Biochemist: Which surface of the target, ribosome maturation factor RimM from Sphingomonadaceae, does this nanobody cover?

The target sequence is: MPTDKPVTLAVVAGAHGVTGEVRLKLFGEGVAALKRYRAFNDSALTVEKLREDGKGGAVARLAGVTDRNAAEALRGTLLTV

The starting nanobody is: QVQLQESGGGLVQPGGSLRLSCAASGRTDGILAASWFRQAPGKEREFVAVAWVRNGNTFYADSVQGRFTVSRDDAKNTVYLQMNSLKPEDTAVYYCAILRRDDSGRLYGYWGQGTQVTVSS

In silico complex, binder last:
Amino acid sequence: MPTDKPVTLAVVAGAHGVTGEVRLKLFGEGVAALKRYRAFNDSALTVEKLREDGKGGAVARLAGVTDRNAAEALRGTLLTV
Amino acid sequence: QVQLQESGGGLVQPGGSLRLSCAASGRTDGILAASWFRQAPGKEREFVAVAWVRNGNTFYADSVQGRFTVSRDDAKNTVYLQMNSLKPEDTAVYYCAILRRDDSGRLYGYWGQGTQVTVSS
């Protein structure tokens, strides 16, 4: 029987800066795994830009997330496919 | 503008239970997710739980998995956190947060003022 459990690729570690970018802690294959998908959490979240932070994590621009309050509300959110 | 009001905090013995409520008022259309965070003295605020509105998916921090349950009552625009098997390390101020998307697709984060939970003998 197939399983429909979501696959977790990253967790939002917090806001990055004041314009709404988020820091991601990555699981598994790192940034490459995240780049295979654009939409996450049943299409509720879309990654517009993604860059490595040089420390094994990433910084992402999520569609519609334009200030620190929104980015902080996403802390702890799992990015799943 | 969304206004959030937490309630239900208090003093409870280890092993006890509490239910926190977070009532949202104002512009409540477009809520994507409702979540709980907590902050113990001298520590950073940490994620506890989230409920996603569209598909009802929930996610929990490892430290509360199996003990805490987040739920929503859409008719009352209220999110709950049922906390069972409470431990002293659960002592913190608990905050609710709402992620809302407006008609243009912009996301807004709204935060409550917090409610204190103290787990002590």
């Amino acid at each position: 029987m197939p399983t429909d459990k979501p696959v977790t690729l990253a967790v939002v570690a917090g806001a990055h800066g004041v314009t709404g970018e988020v820091r991601l802690k990555l699981f598994g294959e790192g940034v490459a795994a995240l780049k295979r998908y654009r939409a996450f959490n049943d299409s509720a979240l879309t990654v517009e830009k993604l860059r490595e932070d040089g420390k094994g994590g990433a910084v992402a621009r999520l569609a519609g997330v334009t200030d620190r309050n929104a980015a902080e509300a996403l802390r702890g959110t799992l990015l799943t496919v | 503008q969304v206004q959030l009001q937490e309630s239900g905090g208090g003093l409870v013995q280890p092993g006890g239970s509490l239910r926190l409520s977070c009532a949202a008022s104002g512009r409540t259309d477009g809520i994507l997710a409702a979540s709980w965070f907590r902050q113990a003295p001298g520590k950073e605020r940490e994620f506890v739980a989230v409920a996603w509105v569209r598909n009802g998916n929930t996610f929990y921090a490892d430290s509360v998995q199996g003990r805490f349950t987040v739920s929503r009552d859409d008719a009352k625009n209220t999110v709950y956190l049922q906390m069972n098997s409470l431990k002293p390390e659960d002592t913190a101020v608990y905050y609710c947060a709402i992620l809302r998307r407006d008609d243009s697709g912009r996301l807004y984060g709204y935060w409550g003022q917090g409610t204190q939970v103290t787990v002590s003998s």

Structural biologist: It covers the helix around RimM's Asn69 to Leu74, the strand from Gly76 to Leu78, and loops around Asp42 and Gly64. Numbering is sequential along each chain, not by antibody convention. Structures and binding changes alike are computed predictions, not measurements.

Biochemist: The first candidate is S35A/F59R/L107F. Binder Ser35 grazes target Ala73, Phe59 rests on Leu78 and Thr80, and Leu107 lies against Gly64 and Val65. Could these replacements boost binding?

Structural biologist: Yes, binding is predicted to rise, making this the parent, the design that new candidates build on. Ala35 makes no lasting contact, while Arg59 keeps target Leu78 and hydrogen-bonds to Gly76's backbone. Phe107 keeps leucine's contacts, including a backbone hydrogen bond with Gly64, and adds target Leu45, which binder Trp52 loses. No single replacement can take the credit yet.

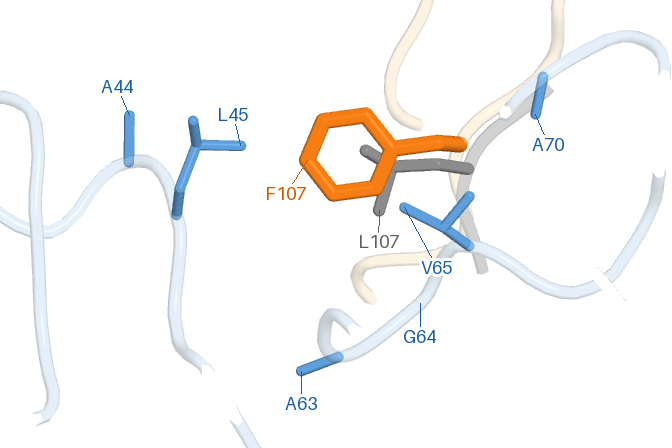
L107F beside target Leu45, Gly64 and Val65, with the old side chain gray, the new one orange and target residues blue. Here and below, any dashes link polar atoms that lie close in one sampled model; a bond that most other predictions lack is treated as absent in the text.

Biochemist: What consequence does F107L have, removing that ring from target Leu45, Gly64 and Val65?

Structural biologist: Predicted binding becomes far weaker, with no reliable placement on RimM. In this parent, the ring's extra reach toward Leu45 seems important, and Phe107 stays.

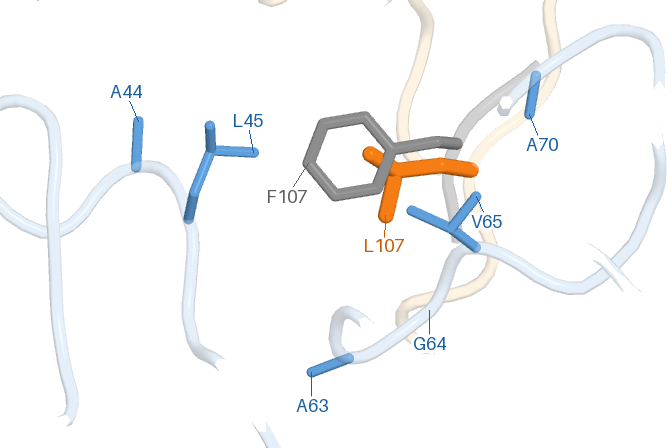
F107L near target Leu45, Gly64 and Val65.

Biochemist: Binder Ala33 has no stable contact, and Tyr108 only brushes target Ala70. Does A33F/Y108I improve on the parent?

Structural biologist: Yes, modelled binding improves, and both replacements carry forward. Phe33, in CDR1, settles against target Ala73 and Leu74, while Ile108 has no lasting partner. Binder Phe37 gains Ala73 and Leu99 gains Ala70, though Trp52 loses Thr77 and Arg45 loses a backbone hydrogen bond to Arg75. Covering the helix's nonpolar face plausibly helps, but the two replacements arrive together.

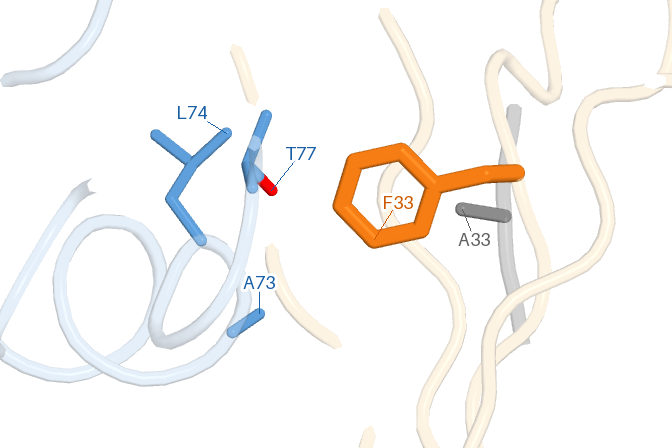
A33F with target Ala73, Leu74 and Thr77.

Biochemist: In CDR3, Arg101 skims target Ala44, Phe107 covers Leu45, Gly64 and Val65, and Tyr110 has no regular partner. Does R101N/F107H/Y110F strengthen, weaken or preserve binding?

Structural biologist: It weakens it greatly, by this estimate, and no dependable complex emerges. Polar histidine may suit the patch at target Leu45 and Val65 poorly, though the other replacements could contribute.

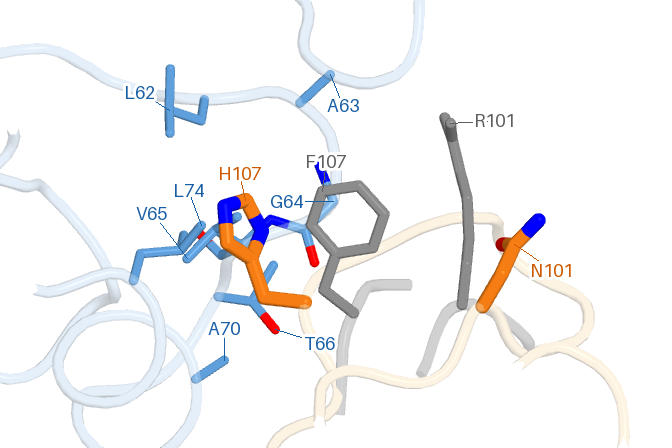
F107H and R101N, laid onto the earlier design's pose, near target Gly64, Val65 and Thr66.

Biochemist: Binder Gly105 lightly touches target Gly64, and Gly109 grazes Asn69, Ala70 and Ala73. Does G105L/G109D give better affinity than the parent?

Structural biologist: No, predicted affinity is much poorer, and the binding geometry is uncertain. Added side chains may crowd the target or prevent backbone turns that glycine allows, at either position.

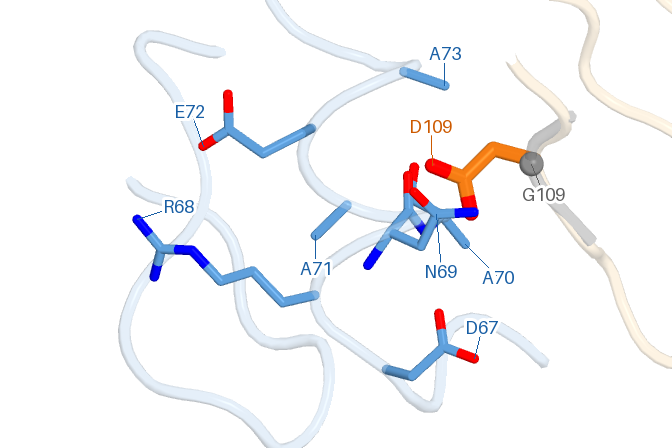
G109D, superimposed on the earlier design's pose, beside target Asn69, Ala70 and Ala73.

Biochemist: Binder Arg106 hydrogen-bonds to target Thr66 and forms a salt bridge with Asp67, while Tyr110 has no firm contact. With R106L/Y110L, would the nanobody hold on more firmly?

Structural biologist: No, it is expected to hold far less firmly, without a well-defined position. Leucine can supply neither of arginine's polar interactions, a likely cause, although Tyr110 might also support the loop.

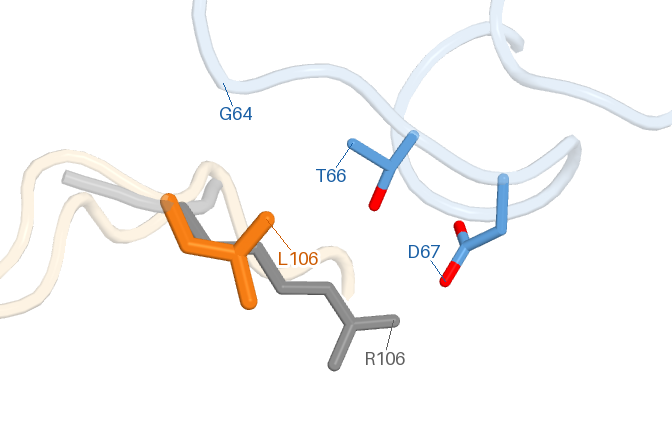
R106L near target Gly64, Thr66 and Asp67.

Biochemist: Binder Phe33 sits on target Ala73 and Leu74. Could F33L boost binding?

Structural biologist: No, predicted binding stays about level, so the parent keeps Phe33. Leu33 only brushes those residues and Thr77, but binder Trp52 gains packing against target Leu45 and Thr77, which may compensate.

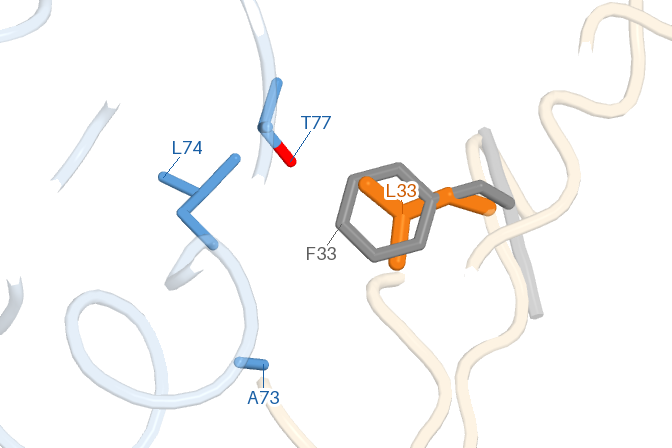
F33L beside target Ala73, Leu74 and Thr77.

Biochemist: Binder Phe107 still lies against target Leu45, Gly64 and Val65. What does F107L do in the present parent?

Structural biologist: Computed binding becomes stronger, and this candidate becomes the parent. Leu107 gives up Leu45 but keeps the other packing and the backbone bond with Gly64, and binder Arg101 gains a hydrogen bond to target Ala44's backbone. Only A33F/Y108I separates this from the earlier, damaging F107L. Perhaps with Phe33 on the helix, the ring at 107 is dispensable and leucine lets CDR3 settle better.

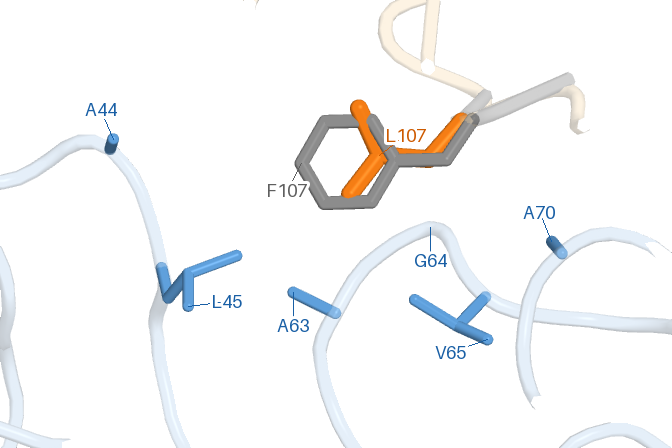
F107L with target Ala44, Leu45, Gly64 and Val65.

Biochemist: Arg54, in CDR2, hydrogen-bonds to the backbone of target Asp42. Is binding improved in the R54K version?

Structural biologist: No, it declines sharply in the prediction. Lys54 keeps the positive charge but finds no lasting contact, suggesting that arginine's reach and hydrogen-bonding geometry matter more than charge alone.

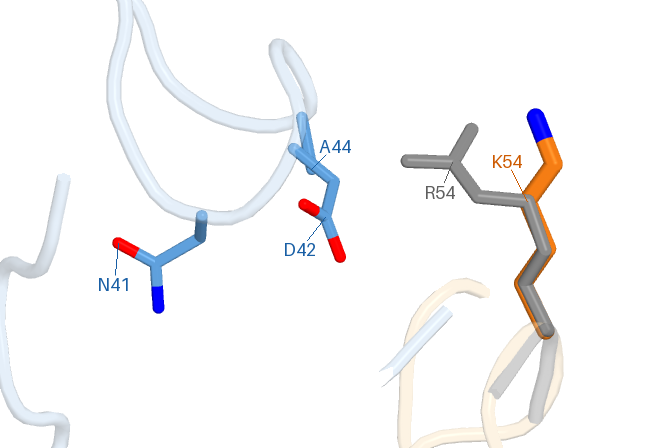
R54K near target Asn41, Asp42 and Ala44.

Biochemist: Leu32, in CDR1, just reaches target Ala44. What is your best estimate for L32W?

Structural biologist: It is predicted to weaken binding severely, leaving no trustworthy arrangement. Tryptophan may be too bulky here, but so slight an original contact explains little.

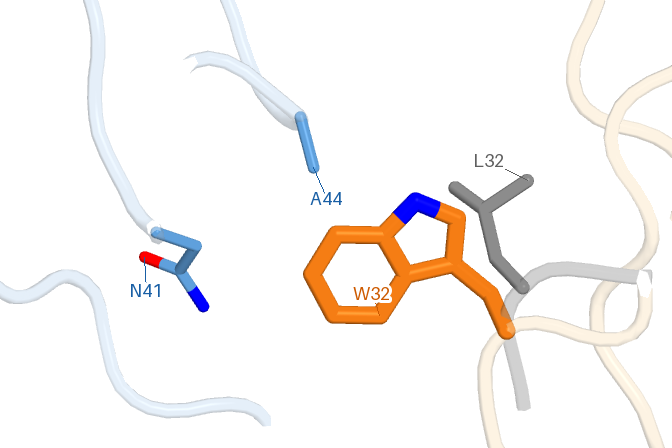
L32W beside target Asn41 and Ala44.

Biochemist: Binder Arg54 bonds to target Asp42, and Leu99 rests on Ala70 and Leu74. Does R54S/L99Y give better affinity?

Structural biologist: No, modelled affinity is far poorer, with no convincing complex. Serine is probably too short to reach Asp42, and tyrosine may crowd the helix; either could be responsible.

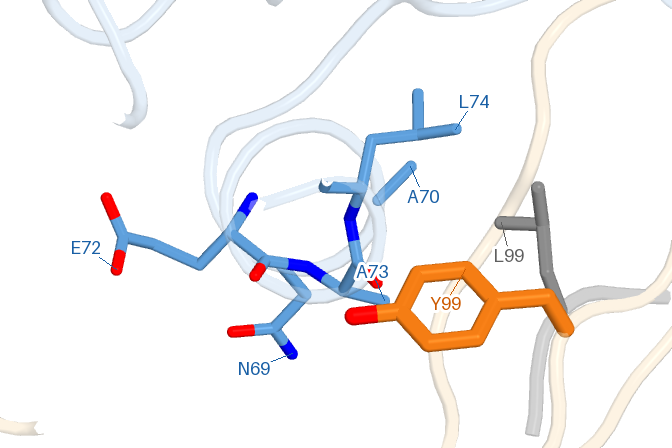
L99Y, laid onto the earlier design's pose, near target Ala70, Ala73 and Leu74.

Biochemist: Binder Gly109 skims target Asn69 and Ala70. Would G109E alone give a firmer hold?

Structural biologist: No, the expected hold is much looser, and the placement unresolved. As with the candidate containing aspartate here, an acidic side chain may not fit so close to the helix, or the loop may need glycine's flexibility.

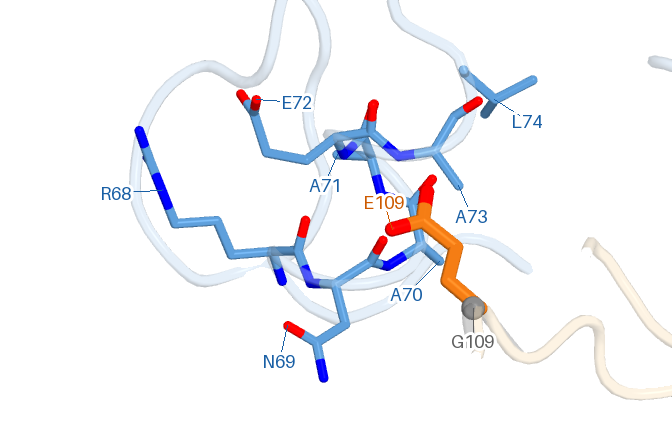
G109E, superimposed on the earlier design's pose, beside target Asn69 and Ala70.

Biochemist: Binder Phe33 covers target Ala73 and Leu74, and Leu99 meets Ala70 and Leu74. Could F33R/L99I boost binding?

Structural biologist: No, the prediction is a large reduction. Yet Arg33 lies against target Leu74 and hydrogen-bonds to Thr77 and the backbones of Ala73, Leu74 and Arg75, while Ile99 keeps leucine's partners and adds Ala73. These contacts don't explain the loss. Partly burying arginine's charge may cost more than the bonds repay, or isoleucine's branching may strain CDR3.

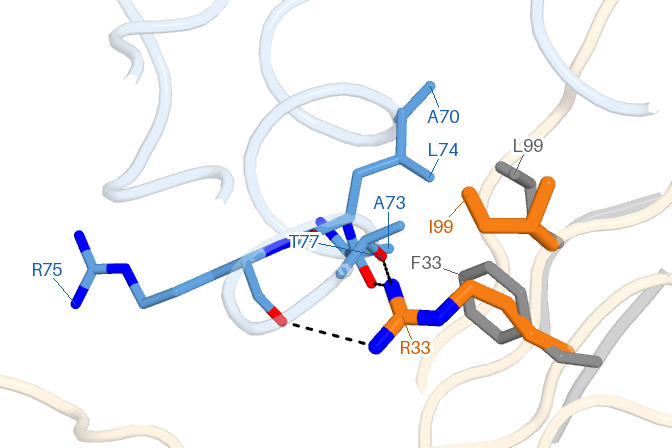
F33R/L99I with target Ala70, Ala73, Leu74, Arg75 and Thr77.

Biochemist: Trp52, in CDR2, now makes only glancing contact with target Asn41, Ala44 and Thr77. What consequence does W52V have?

Structural biologist: Computed binding becomes much weaker, and the nanobody has no clear seat. Those light contacts hardly account for that; the large ring may fill space or brace neighbouring binder residues.

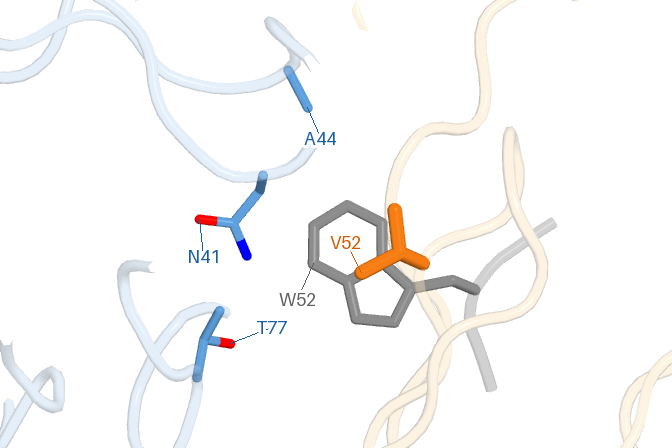
W52V near target Asn41, Ala44 and Thr77.

Biochemist: F33A removes the ring lying on target Ala73 and Leu74. Does it improve on the parent?

Structural biologist: No, predicted binding falls steeply, with no reliable bound structure. This isolates position 33: since leucine was tolerated in the previous parent, a sizeable nonpolar side chain seems to be what counts.

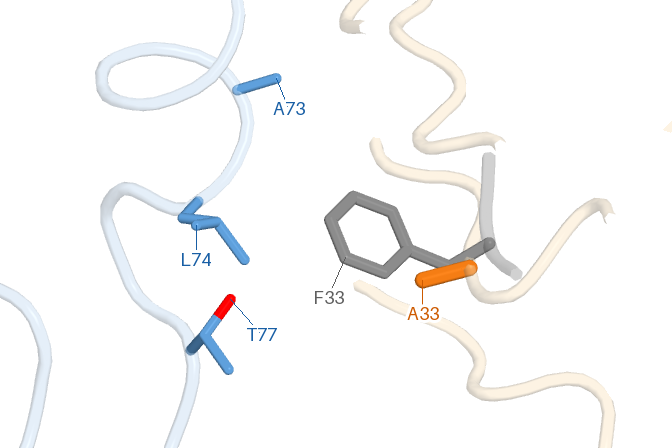
F33A beside target Ala73, Leu74 and Thr77.

Biochemist: Binder Leu99 contacts target Ala70 and Leu74, Gly105 brushes Gly64, and Leu107 lies along Gly64 and Val65. Does L99V/G105Q/L107F strengthen, weaken or preserve binding?

Structural biologist: It weakens it greatly, by this estimate, and the new contacts are uncertain. Valine may fall short of the helix, and glutamine may disturb the loop. Phe107 is already less favorable in this background, but their shares can't be separated.

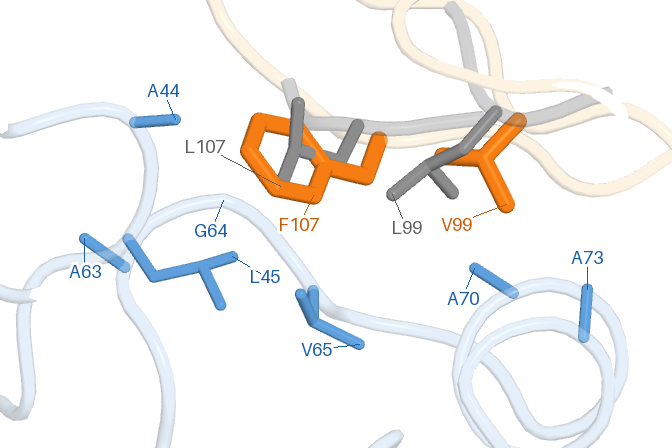
L107F and L99V near target Leu45, Gly64, Val65 and Ala70.

Biochemist: Which design comes out best overall?

Structural biologist: The one carrying A33F/S35A/F59R/Y108I, with Leu107 restored. It is predicted to bind far better than the start, with a confidently modelled interface.

Its sequence is: QVQLQESGGGLVQPGGSLRLSCAASGRTDGILFAAWFRQAPGKEREFVAVAWVRNGNTRYADSVQGRFTVSRDDAKNTVYLQMNSLKPEDTAVYYCAILRRDDSGRLIGYWGQGTQVTVSS

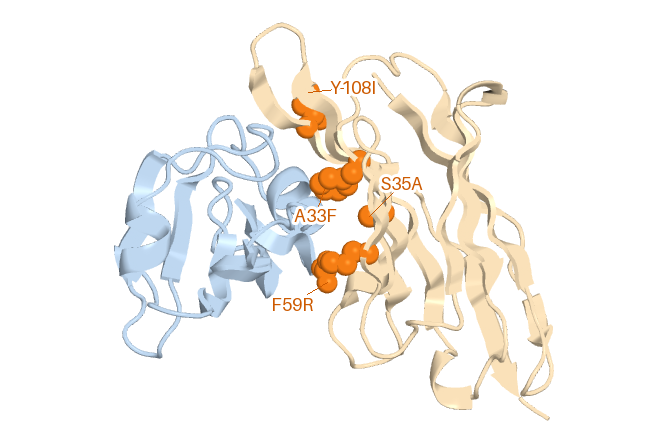
The final complex, with RimM pale blue, the nanobody pale orange and side chains that differ from the start as orange spheres.

Biochemist: So what does this target want from a binder?

Structural biologist: The predictions favor nonpolar cover for RimM's helix at Ala70, Ala73 and Leu74, supplied by phenylalanine or perhaps leucine at binder position 33, Leu99, and framework Phe37 and Trp111. Binder position 107 pairs with target Gly64's backbone and suits a hydrophobic side chain, leucine or phenylalanine depending on the rest of the design.

Around that core, they favor arginines: binder Arg54, Arg59 and Arg101 reach the backbones of target Asp42, Gly76 and Ala44, and Arg106 engages Thr66 and Asp67. Of these, only Arg54 is examined alone, and even lysine cannot replace it. Binder Glu44 adds a salt bridge to target Arg75.

They also favor keeping binder Leu32, Trp52 and Gly109 despite their light contacts. Avoid great bulk at 32, small side chains at 33 or 52, and acid at 109, and be wary of trading nonpolar cover on the helix for a charged side chain, however many hydrogen bonds it appears to offer.